# Substitutions in an antibody Fv directed at a HicA toxin

A proline, flanked by a lysine and an aspartate in a surface loop, marked the site studied here on a bacterial HicA family toxin from a type II toxin-antitoxin system. The binder was an antibody Fv. All structures and outcomes below were computed from a structural model, so they are plausible predictions that no experiment has checked.

Target sequence: MSKFDKLVKRILDGQSISYKEAETLLKKMGFDLRIRGSHHVFSKPDHERNVSLKIRNQLLSYQIRLLQEVLKDHGY

Starting design: VH: QVQLVQSGAEVKKPGASVKVSCKASGYTFTHHYIHWVRQAPGQGLEWMGWIRIYNGKTNYAQKVQGRVTMTADTSTSTAYMDLRSLRSDDTAVYYCARKLPNSGMDVWGQGTTVTVSS VL: DIVMTQTPLSLSVTPGQPASISCKSSQSLVFGTGNTYLYWYLQKPGQPPQLLIYEVSNRASGVPDRFSGSGSGTDFTLKISRVEAEDVGIYYCMQTFGYPRTFGQGTKVEIK

Backbone model:
Amino acid sequence: MSKFDKLVKRILDGQSISYKEAETLLKKMGFDLRIRGSHHVFSKPDHERNVSLKIRNQLLSYQIRLLQEVLKDHGY
Amino acid sequence: QVQLVQSGAEVKKPGASVKVSCKASGYTFTHHYIHWVRQAPGQGLEWMGWIRIYNGKTNYAQKVQGRVTMTADTSTSTAYMDLRSLRSDDTAVYYCARKLPNSGMDVWGQGTTVTVSS
Amino acid sequence: DIVMTQTPLSLSVTPGQPASISCKSSQSLVFGTGNTYLYWYLQKPGQPPQLLIYEVSNRASGVPDRFSGSGSGTDFTLKISRVEAEDVGIYYCMQTFGYPRTFGQGTKVEIK
């Protein structure tokens, strides 16, 4: 199981991850990062919504739910 | 096998509405977008919009905004496209197709011919 | 709207010979990380469209390696190294960079 696949499973299981792990995941999924104040905003043209995160050692529950939605959007 | 099976041909008069169904099988219906694309006789392809099945969000081409509604029934794995206030230039074959981000529309329905005659 | 312009609109090819189709977009299809939202579809006679190439150069599952895509920015090319009888149909480029999603006008490929 790749590092990417393990990270996907942790998110889908509702486990928390760090911001750095989320950034790595989103970049591998083709998102581009733009920094807008304290928020790191990820976007790409063929995805319906932006993903906005703050840097944290451990992401909050609503951020994990957002990442779960993004993964489901990609067929996970 | 992965497939999208559409409802049968329709003949309508101007001003009427049509609702085309698109039944998915062989994959997890909620994981994909469903796009609708139409093709007027002898013409090219025209994108009409998409629905994100998971959350029901939609995006419609401006040309059909206000006349189109795209919906889905996850219990039957069926997407629907409802086009209202039909005009003769709505005569076309209507296709549904599934899509993921980072990929193309890899599976298409067989098409539904809608004829609008005055 | 992003306009997708294909040339030629019609192409007659001797079996076994190469074919090349150009697609130009009215603006760049490259987004931030370098992903390029350009696709190619083939519509064979009497059939729905089928995906050939996604994101410029990636062949879809089951697509023979005689099909290849290339290009950057606004200029894209689909090549068929050796045209076969089953390659007859109308080829469309498409973009998903902007809204609405738009197709080129199509290139009809036929055997002479």
């Amino acid at each position: 199981m790749s590092k990417f696949d393990k990270l996907v499973k942790r998110i889908l299981d509702g486990q928390s991850i760090s911001y750095k792990e989320a950034e790595t995941l989103l970049k591998k999924m083709g998102f581009d990062l733009r920094i807008r104040g304290s928020h790191h905003v990820f976007s790409k043209p063929d995805h319906e919504r932006n993903v906005s995160l703050k840097i944290r050692n451990q992401l909050l529950s609503y951020q994990i739910r957002l990442l779960q939605e993004v993964l489901k959007d990609h067929g996970y | 096998q992965v497939q999208l099976v559409q409802s049968g041909a329709e003949v309508k008069k101007p001003g009427a509405s049509v609702k085309v169904s698109c039944k998915a099988s062989g994959y997890t219906f909620t994981h994909h977008y469903i796009h609708w694309v139409r093709q007027a006789p002898g013409q090219g392809l025209e994108w009409m919009g998409w629905i994100r099945i998971y959350n029901g969000k939609t995006n419609y081409a401006q040309k059909v905004q206000g006349r189109v509604t795209m919906t889905a029934d996850t219990s039957t794995s069926t997407a629907y496209m409802d086009l209202r206030s039909l005009r003769s230039d709505d005569t076309a074959v209507y296709y549904c197709a599934r899509k993921l981000p980072n990929s193309g529309m890899d599976v298409w329905g067989q098409g539904t011919t809608v004829t609008v005659s005055s | 709207d992003i306009v997708m312009t294909q040339t030629p609109l019609s192409l007659s090819v001797t079996p076994g010979q190469p074919a090349s189709i150009s697609c130009k977009s009215s603006q760049s299809l490259v987004f931030g990380t370098g992903n390029t939202y350009l696709y190619w579809y083939l519509q064979k006679p009497g059939q729905p469209p089928q995906l050939l190439i996604y994101e410029v150069s990636n062949r879809a599952s089951g697509v023979p390696d005689r099909f290849s895509g290339s290009g950057s920015g606004t200029d894209f090319t689909l090549k068929i190294s050796r045209v076969e009888a089953e390659d007859v149909g109308i080829y469309y480029c498409m973009q998903t960079f902007g809204y609405p999603r738009t197709f080129g006008q199509g290139t009809k490929v036929e055997i002479k």

Binder residues carry the prefix H: (heavy chain) or L: (light chain), and target residues have none. Numbering is sequential along each chain.

At the start, L:Phe31, L:Tyr37 and L:Phe97 gathered around the target's Pro45. The heavy chain supplied salt bridges, from H:Lys99 to Asp46, H:Lys57 to Glu48 and H:Arg52 to Asp73 in a nearby helix. Each round made one substitution in the running best.

## Round 1: H:R52G

H:R52G in CDR-H2 left the ranking about the same, and the starting design remained the running best. The arginine had packed against Asp73 and paired with its charge, whereas glycine made no lasting contact. The H:Lys57 salt bridge also disappeared, but H:Tyr54 reached Arg49 and L:Tyr99 hydrogen-bonded to Glu48. Such rearrangements may have offset the missing ion pairs.

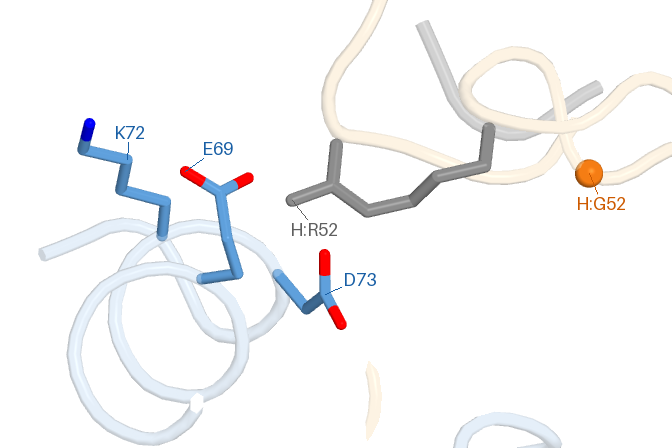
H:R52G, with the old side chain in gray, the new residue in orange and target residues Glu69, Lys72 and Asp73 in blue. Dashes in these pictures mark polar contacts in a single prediction; the description keeps to bonds found in a majority of the models.

## Round 2: L:Y37L

L:Y37L in CDR-L1 ranked lower and was set aside. Tyrosine had lain against Pro45 and Asp46, and with leucine the model could not place the binder reliably. Aromatic faces pack well against proline rings, and a shorter, branched side chain probably could not supply that surface.

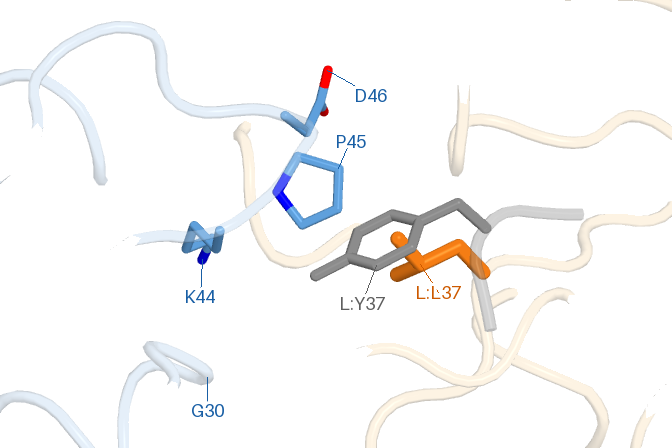
L:Y37L beside target residues Gly30, Lys44, Pro45 and Asp46.

## Round 3: L:Y99R

L:Y99R in CDR-L3 made no appreciable difference to the ranking and was not retained. Tyrosine had only grazed Pro45, and arginine found no steady partner. H:Tyr33 stopped packing on Glu48, while L:Glu55 no longer sat near the like charge of Asp46. In this design, the position appeared to contribute little.

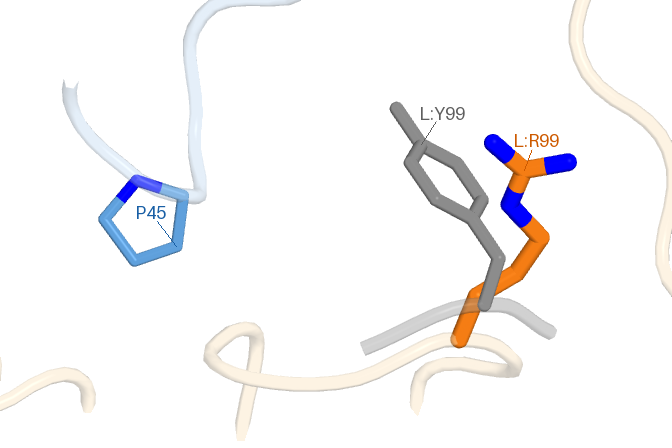
L:Y99R near the target's Pro45.

## Round 4: L:R101Y

L:R101Y in CDR-L3 gave a predicted gain and became the running best. Arginine had hydrogen-bonded to the Pro45 backbone, whereas tyrosine merely brushed Asp46. Elsewhere, hydrogen bonds formed from H:Tyr54 to Asp73 and from L:Tyr99 to Glu48, and the close approach of L:Glu55 to Asp46 was relieved. Glu48 lost its contacts with H:Tyr33 and H:Lys57. Since the new side chain touched so little, the benefit was probably indirect.

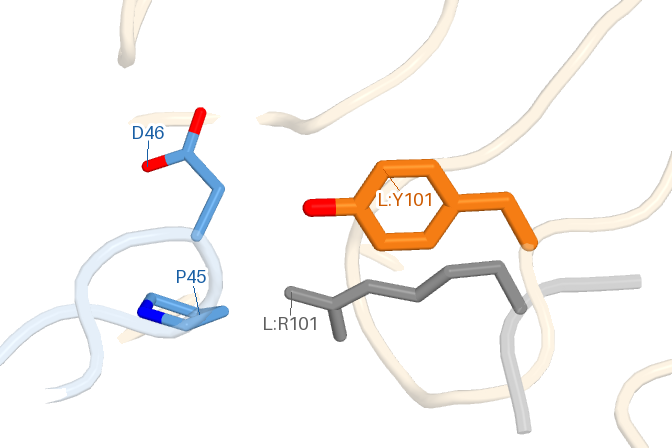
L:R101Y with target residues Pro45 and Asp46.

## Round 5: L:F31R

Adding L:F31R in CDR-L1 brought a predicted loss, so phenylalanine stayed. Its ring had spanned Asp32, Ser43, Lys44 and Pro45, and the arginine variant yielded no dependable complex. Arginine might in principle have paired with Asp32, but a flexible, charged chain beside Lys44 was apparently a poor replacement for a broad ring.

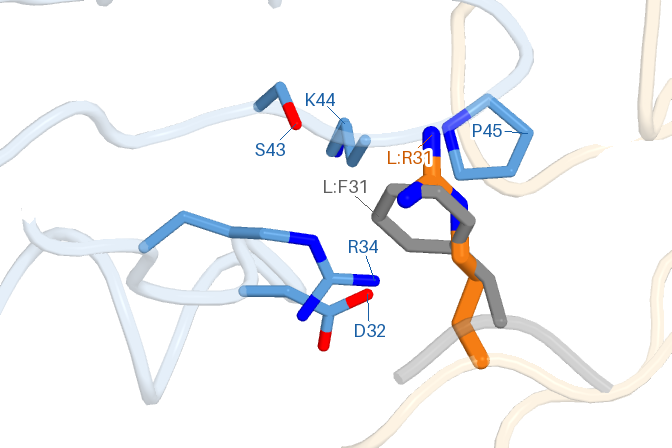
L:F31R among target residues Asp32, Arg34, Ser43, Lys44 and Pro45.

## Round 6: H:Y33R

With H:Y33R in CDR-H1, the design ranked about level with the running best, which was kept. Tyrosine had lightly touched His47 and Asp73. Arginine formed a salt bridge to Asp73 and a hydrogen bond to the Asp46 backbone, and H:Arg52 paired with Glu48. However, H:Tyr54 lost its bond to Asp73, H:Asn102 its bond to Asp46, and H:Trp50 its packing on Glu48. The new contacts seemed largely to replace existing ones.

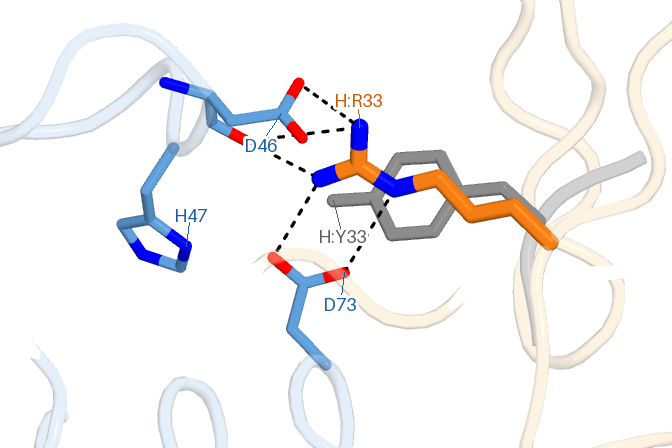
H:Y33R with target residues Asp46, His47 and Asp73.

## Round 7: L:T96K

L:T96K in CDR-L3 ranked far lower and was discarded. Threonine had made only glancing contact with Pro45 and Asp46, yet lysine left the binding arrangement uncertain. The nearby aspartate did not rescue it, perhaps because there was too little room for a long side chain.

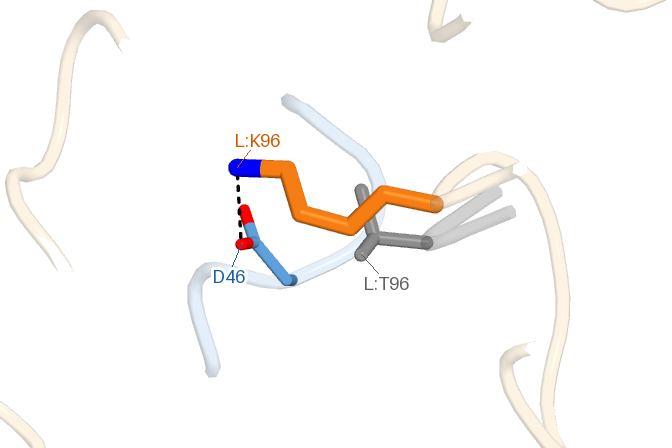
L:T96K near the target's Asp46.

## Round 8: H:N102R

A predicted loss followed H:N102R in CDR-H3, and the running best stood. Asparagine had packed against Lys44 and hydrogen-bonded to it. Arginine kept the backbone bond to Asp46 but turned to Gly30 and the Lys28 backbone, and the bond from L:Tyr99 to Glu48 vanished. An asparagine side chain can accept a hydrogen bond from lysine, whereas arginine cannot and carries a like charge, which may explain the preference.

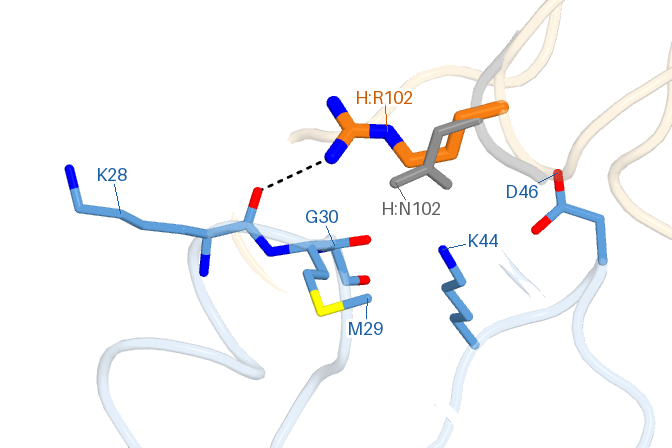
H:N102R among target residues Lys28, Met29, Gly30, Lys44 and Asp46.

## Round 9: L:F31I

The L:F31I variant ranked lower and was dropped. Isoleucine still packed against Asp32 and Pro45 but missed Ser43 and Lys44, and L:Tyr99 again lost its bond to Glu48. Together with the arginine result, this suggested that the position needed the breadth of a ring, with hydrophobicity alone being insufficient.

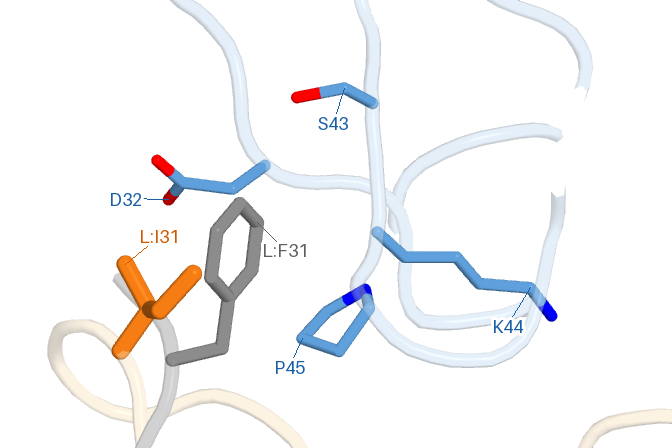
L:F31I beside target residues Asp32, Ser43, Lys44 and Pro45.

## Round 10: L:Y37E

L:Y37E produced a large predicted loss and was not carried forward. With the tyrosine gone from Pro45 and Asp46, the model settled on no trustworthy arrangement. Like leucine, glutamate removed the aromatic face. It also introduced a negative charge near Asp46, a likely reason for its heavier penalty.

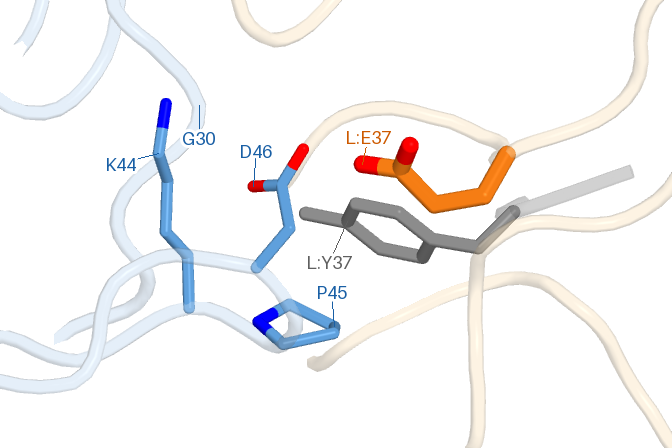
L:Y37E with target residues Gly30, Lys44, Pro45 and Asp46.

## Round 11: L:T96L

L:T96L ranked below the running best, so threonine was retained. Leucine only skimmed Pro45. Although H:Tyr33 gained a bond to the Glu48 backbone, L:Phe97 came off Pro45, H:His31 left Gly75, L:Tyr99 released Glu48 and L:Glu55 approached Asp46 again. Both replacements for this threonine were larger, consistent with a cramped position where bulk disturbed the neighbors.

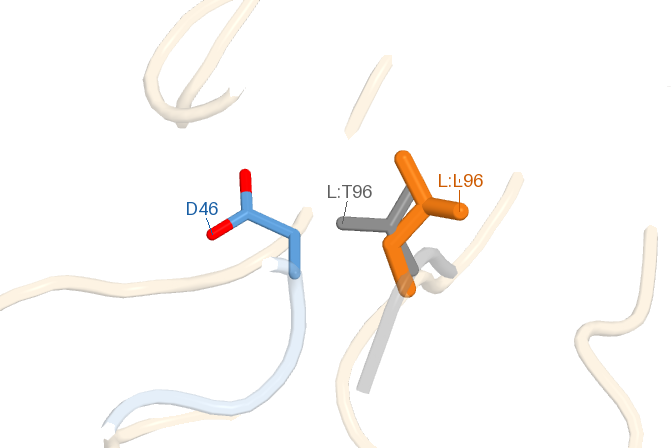
L:T96L beside the target's Asp46.

## Round 12: H:P101H

The ranking fell far lower with H:P101H in CDR-H3, and the substitution was rejected. Proline had rested against His74, while the histidine variant could not be positioned with confidence. Proline restricts the backbone, so its removal may have loosened the loop, or the larger ring may simply not have fitted.

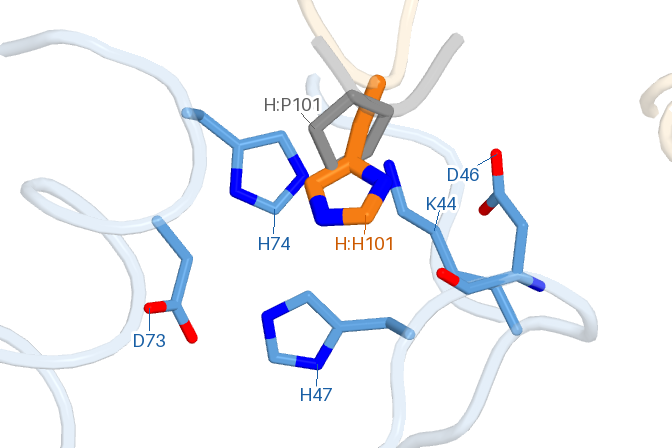
H:P101H among target residues Lys44, Asp46, His47, Asp73 and His74.

## Round 13: H:L100R

H:L100R in CDR-H3 ranked higher and joined L:R101Y in the running best. Leucine had packed against His74, and arginine extended that contact to Gly75. H:Tyr33 and H:Arg52 closed on Glu48, while H:His31 left Gly75 and H:Tyr54 lost hydrogen bonds to Glu69 and Asp73. Greater reach and a positive charge plausibly suited the C-terminal end of this acidic helix, although the new arginine formed no salt bridge.

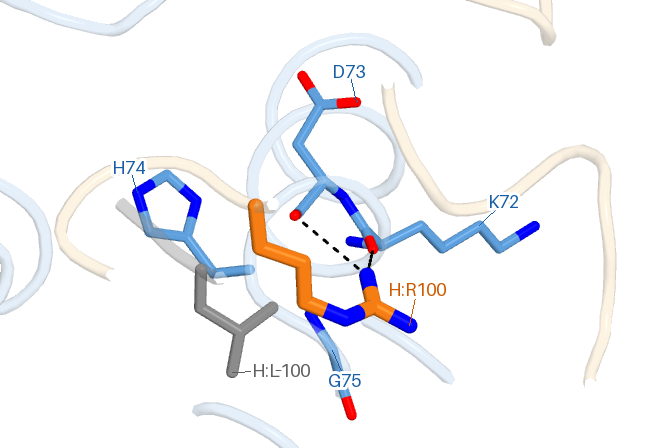
H:L100R with target residues Lys72, Asp73, His74 and Gly75.

## Round 14: H:N55K

H:N55K in CDR-H2 was essentially neutral, leaving the running best unchanged. Asparagine had scarcely reached Glu48, whereas lysine formed a salt bridge with Glu69. Meanwhile, H:Tyr33 shifted from Glu48 to Asp73, which H:Pro101 ceased to pack against. As in round 6, an added ion pair came with losses elsewhere that may have canceled it.

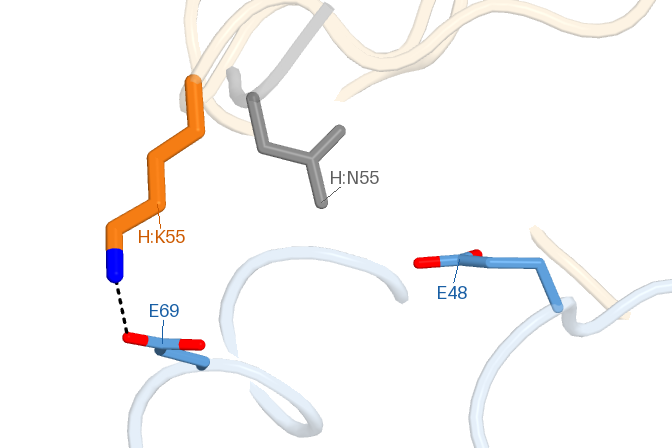
H:N55K near target residues Glu48 and Glu69.

## Round 15: L:F97V

L:F97V in CDR-L3 gave a large predicted gain and entered the running best. Phenylalanine had packed against Pro45, which valine hardly touched. In the heavy chain, H:Tyr33 gained packing and a hydrogen bond with His47, and H:Asn55 bonded to Glu48. Packing was lost between H:Arg100 and His74, H:Pro101 and Asp73, and L:Phe31 and Ser43. The smaller side chain may have let the target loop settle toward the heavy chain, though the contacts did not fully explain the size of the gain.

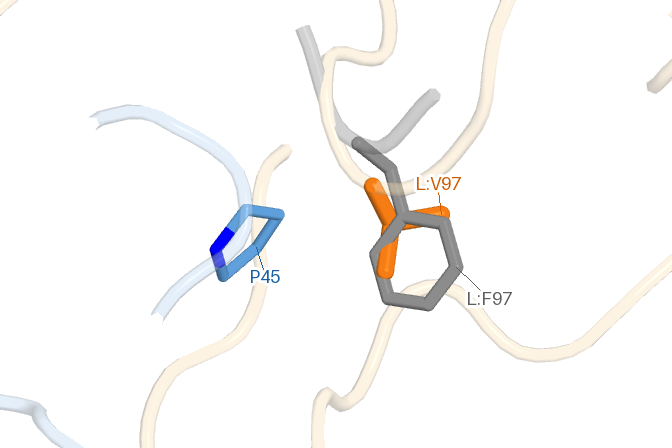
L:F97V beside the target's Pro45.

## The combination of L:R101Y, H:L100R and L:F97V

The best design overall carried these three substitutions. It ranked far higher than the start, and its interface was predicted with confidence.

Final design: VH: QVQLVQSGAEVKKPGASVKVSCKASGYTFTHHYIHWVRQAPGQGLEWMGWIRIYNGKTNYAQKVQGRVTMTADTSTSTAYMDLRSLRSDDTAVYYCARKRPNSGMDVWGQGTTVTVSS VL: DIVMTQTPLSLSVTPGQPASISCKSSQSLVFGTGNTYLYWYLQKPGQPPQLLIYEVSNRASGVPDRFSGSGSGTDFTLKISRVEAEDVGIYYCMQTVGYPYTFGQGTKVEIK

In this complex, L:Tyr101 hydrogen-bonded to the Pro45 backbone, as the original arginine had. L:Glu55 again lay near Asp46, a possible remaining source of repulsion.

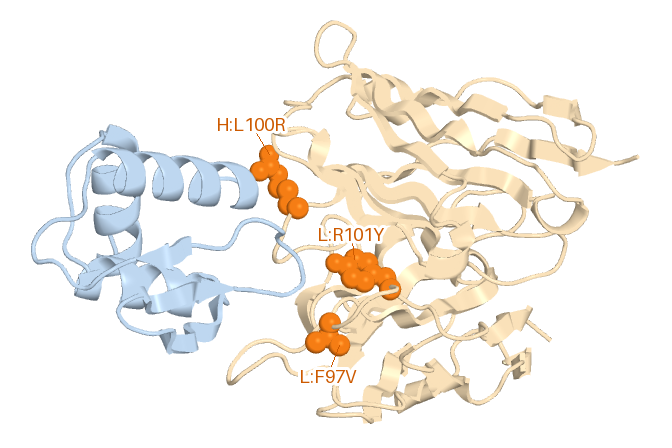
The final complex, with the target in pale blue, the binder in pale orange and the side chains that differ from the start as orange spheres.

## What this target wants from a binder

The predictions favored aromatic side chains at L:31 and L:37 to cover Pro45 and its neighbors. In CDR-H3, they favored proline at H:101 against His74 and asparagine at H:102 to bond with Lys44. Around this core, they preferred compact residues at L:96 and L:97, tyrosine at L:101 and the long arginine at H:100 beside Gly75.

In the best model, H:Lys99 paired with Asp46, while H:Tyr33, H:Trp50, H:Arg52, H:Asn55 and H:Lys57 surrounded Glu48. Salt bridges alone were a poor guide, however, since removing one at H:52 or adding one at H:33 or H:55 changed little. The predictions disfavored losing the CDR-L1 rings, especially for an acid near Asp46, enlarging L:96, and putting larger side chains at H:101 or H:102.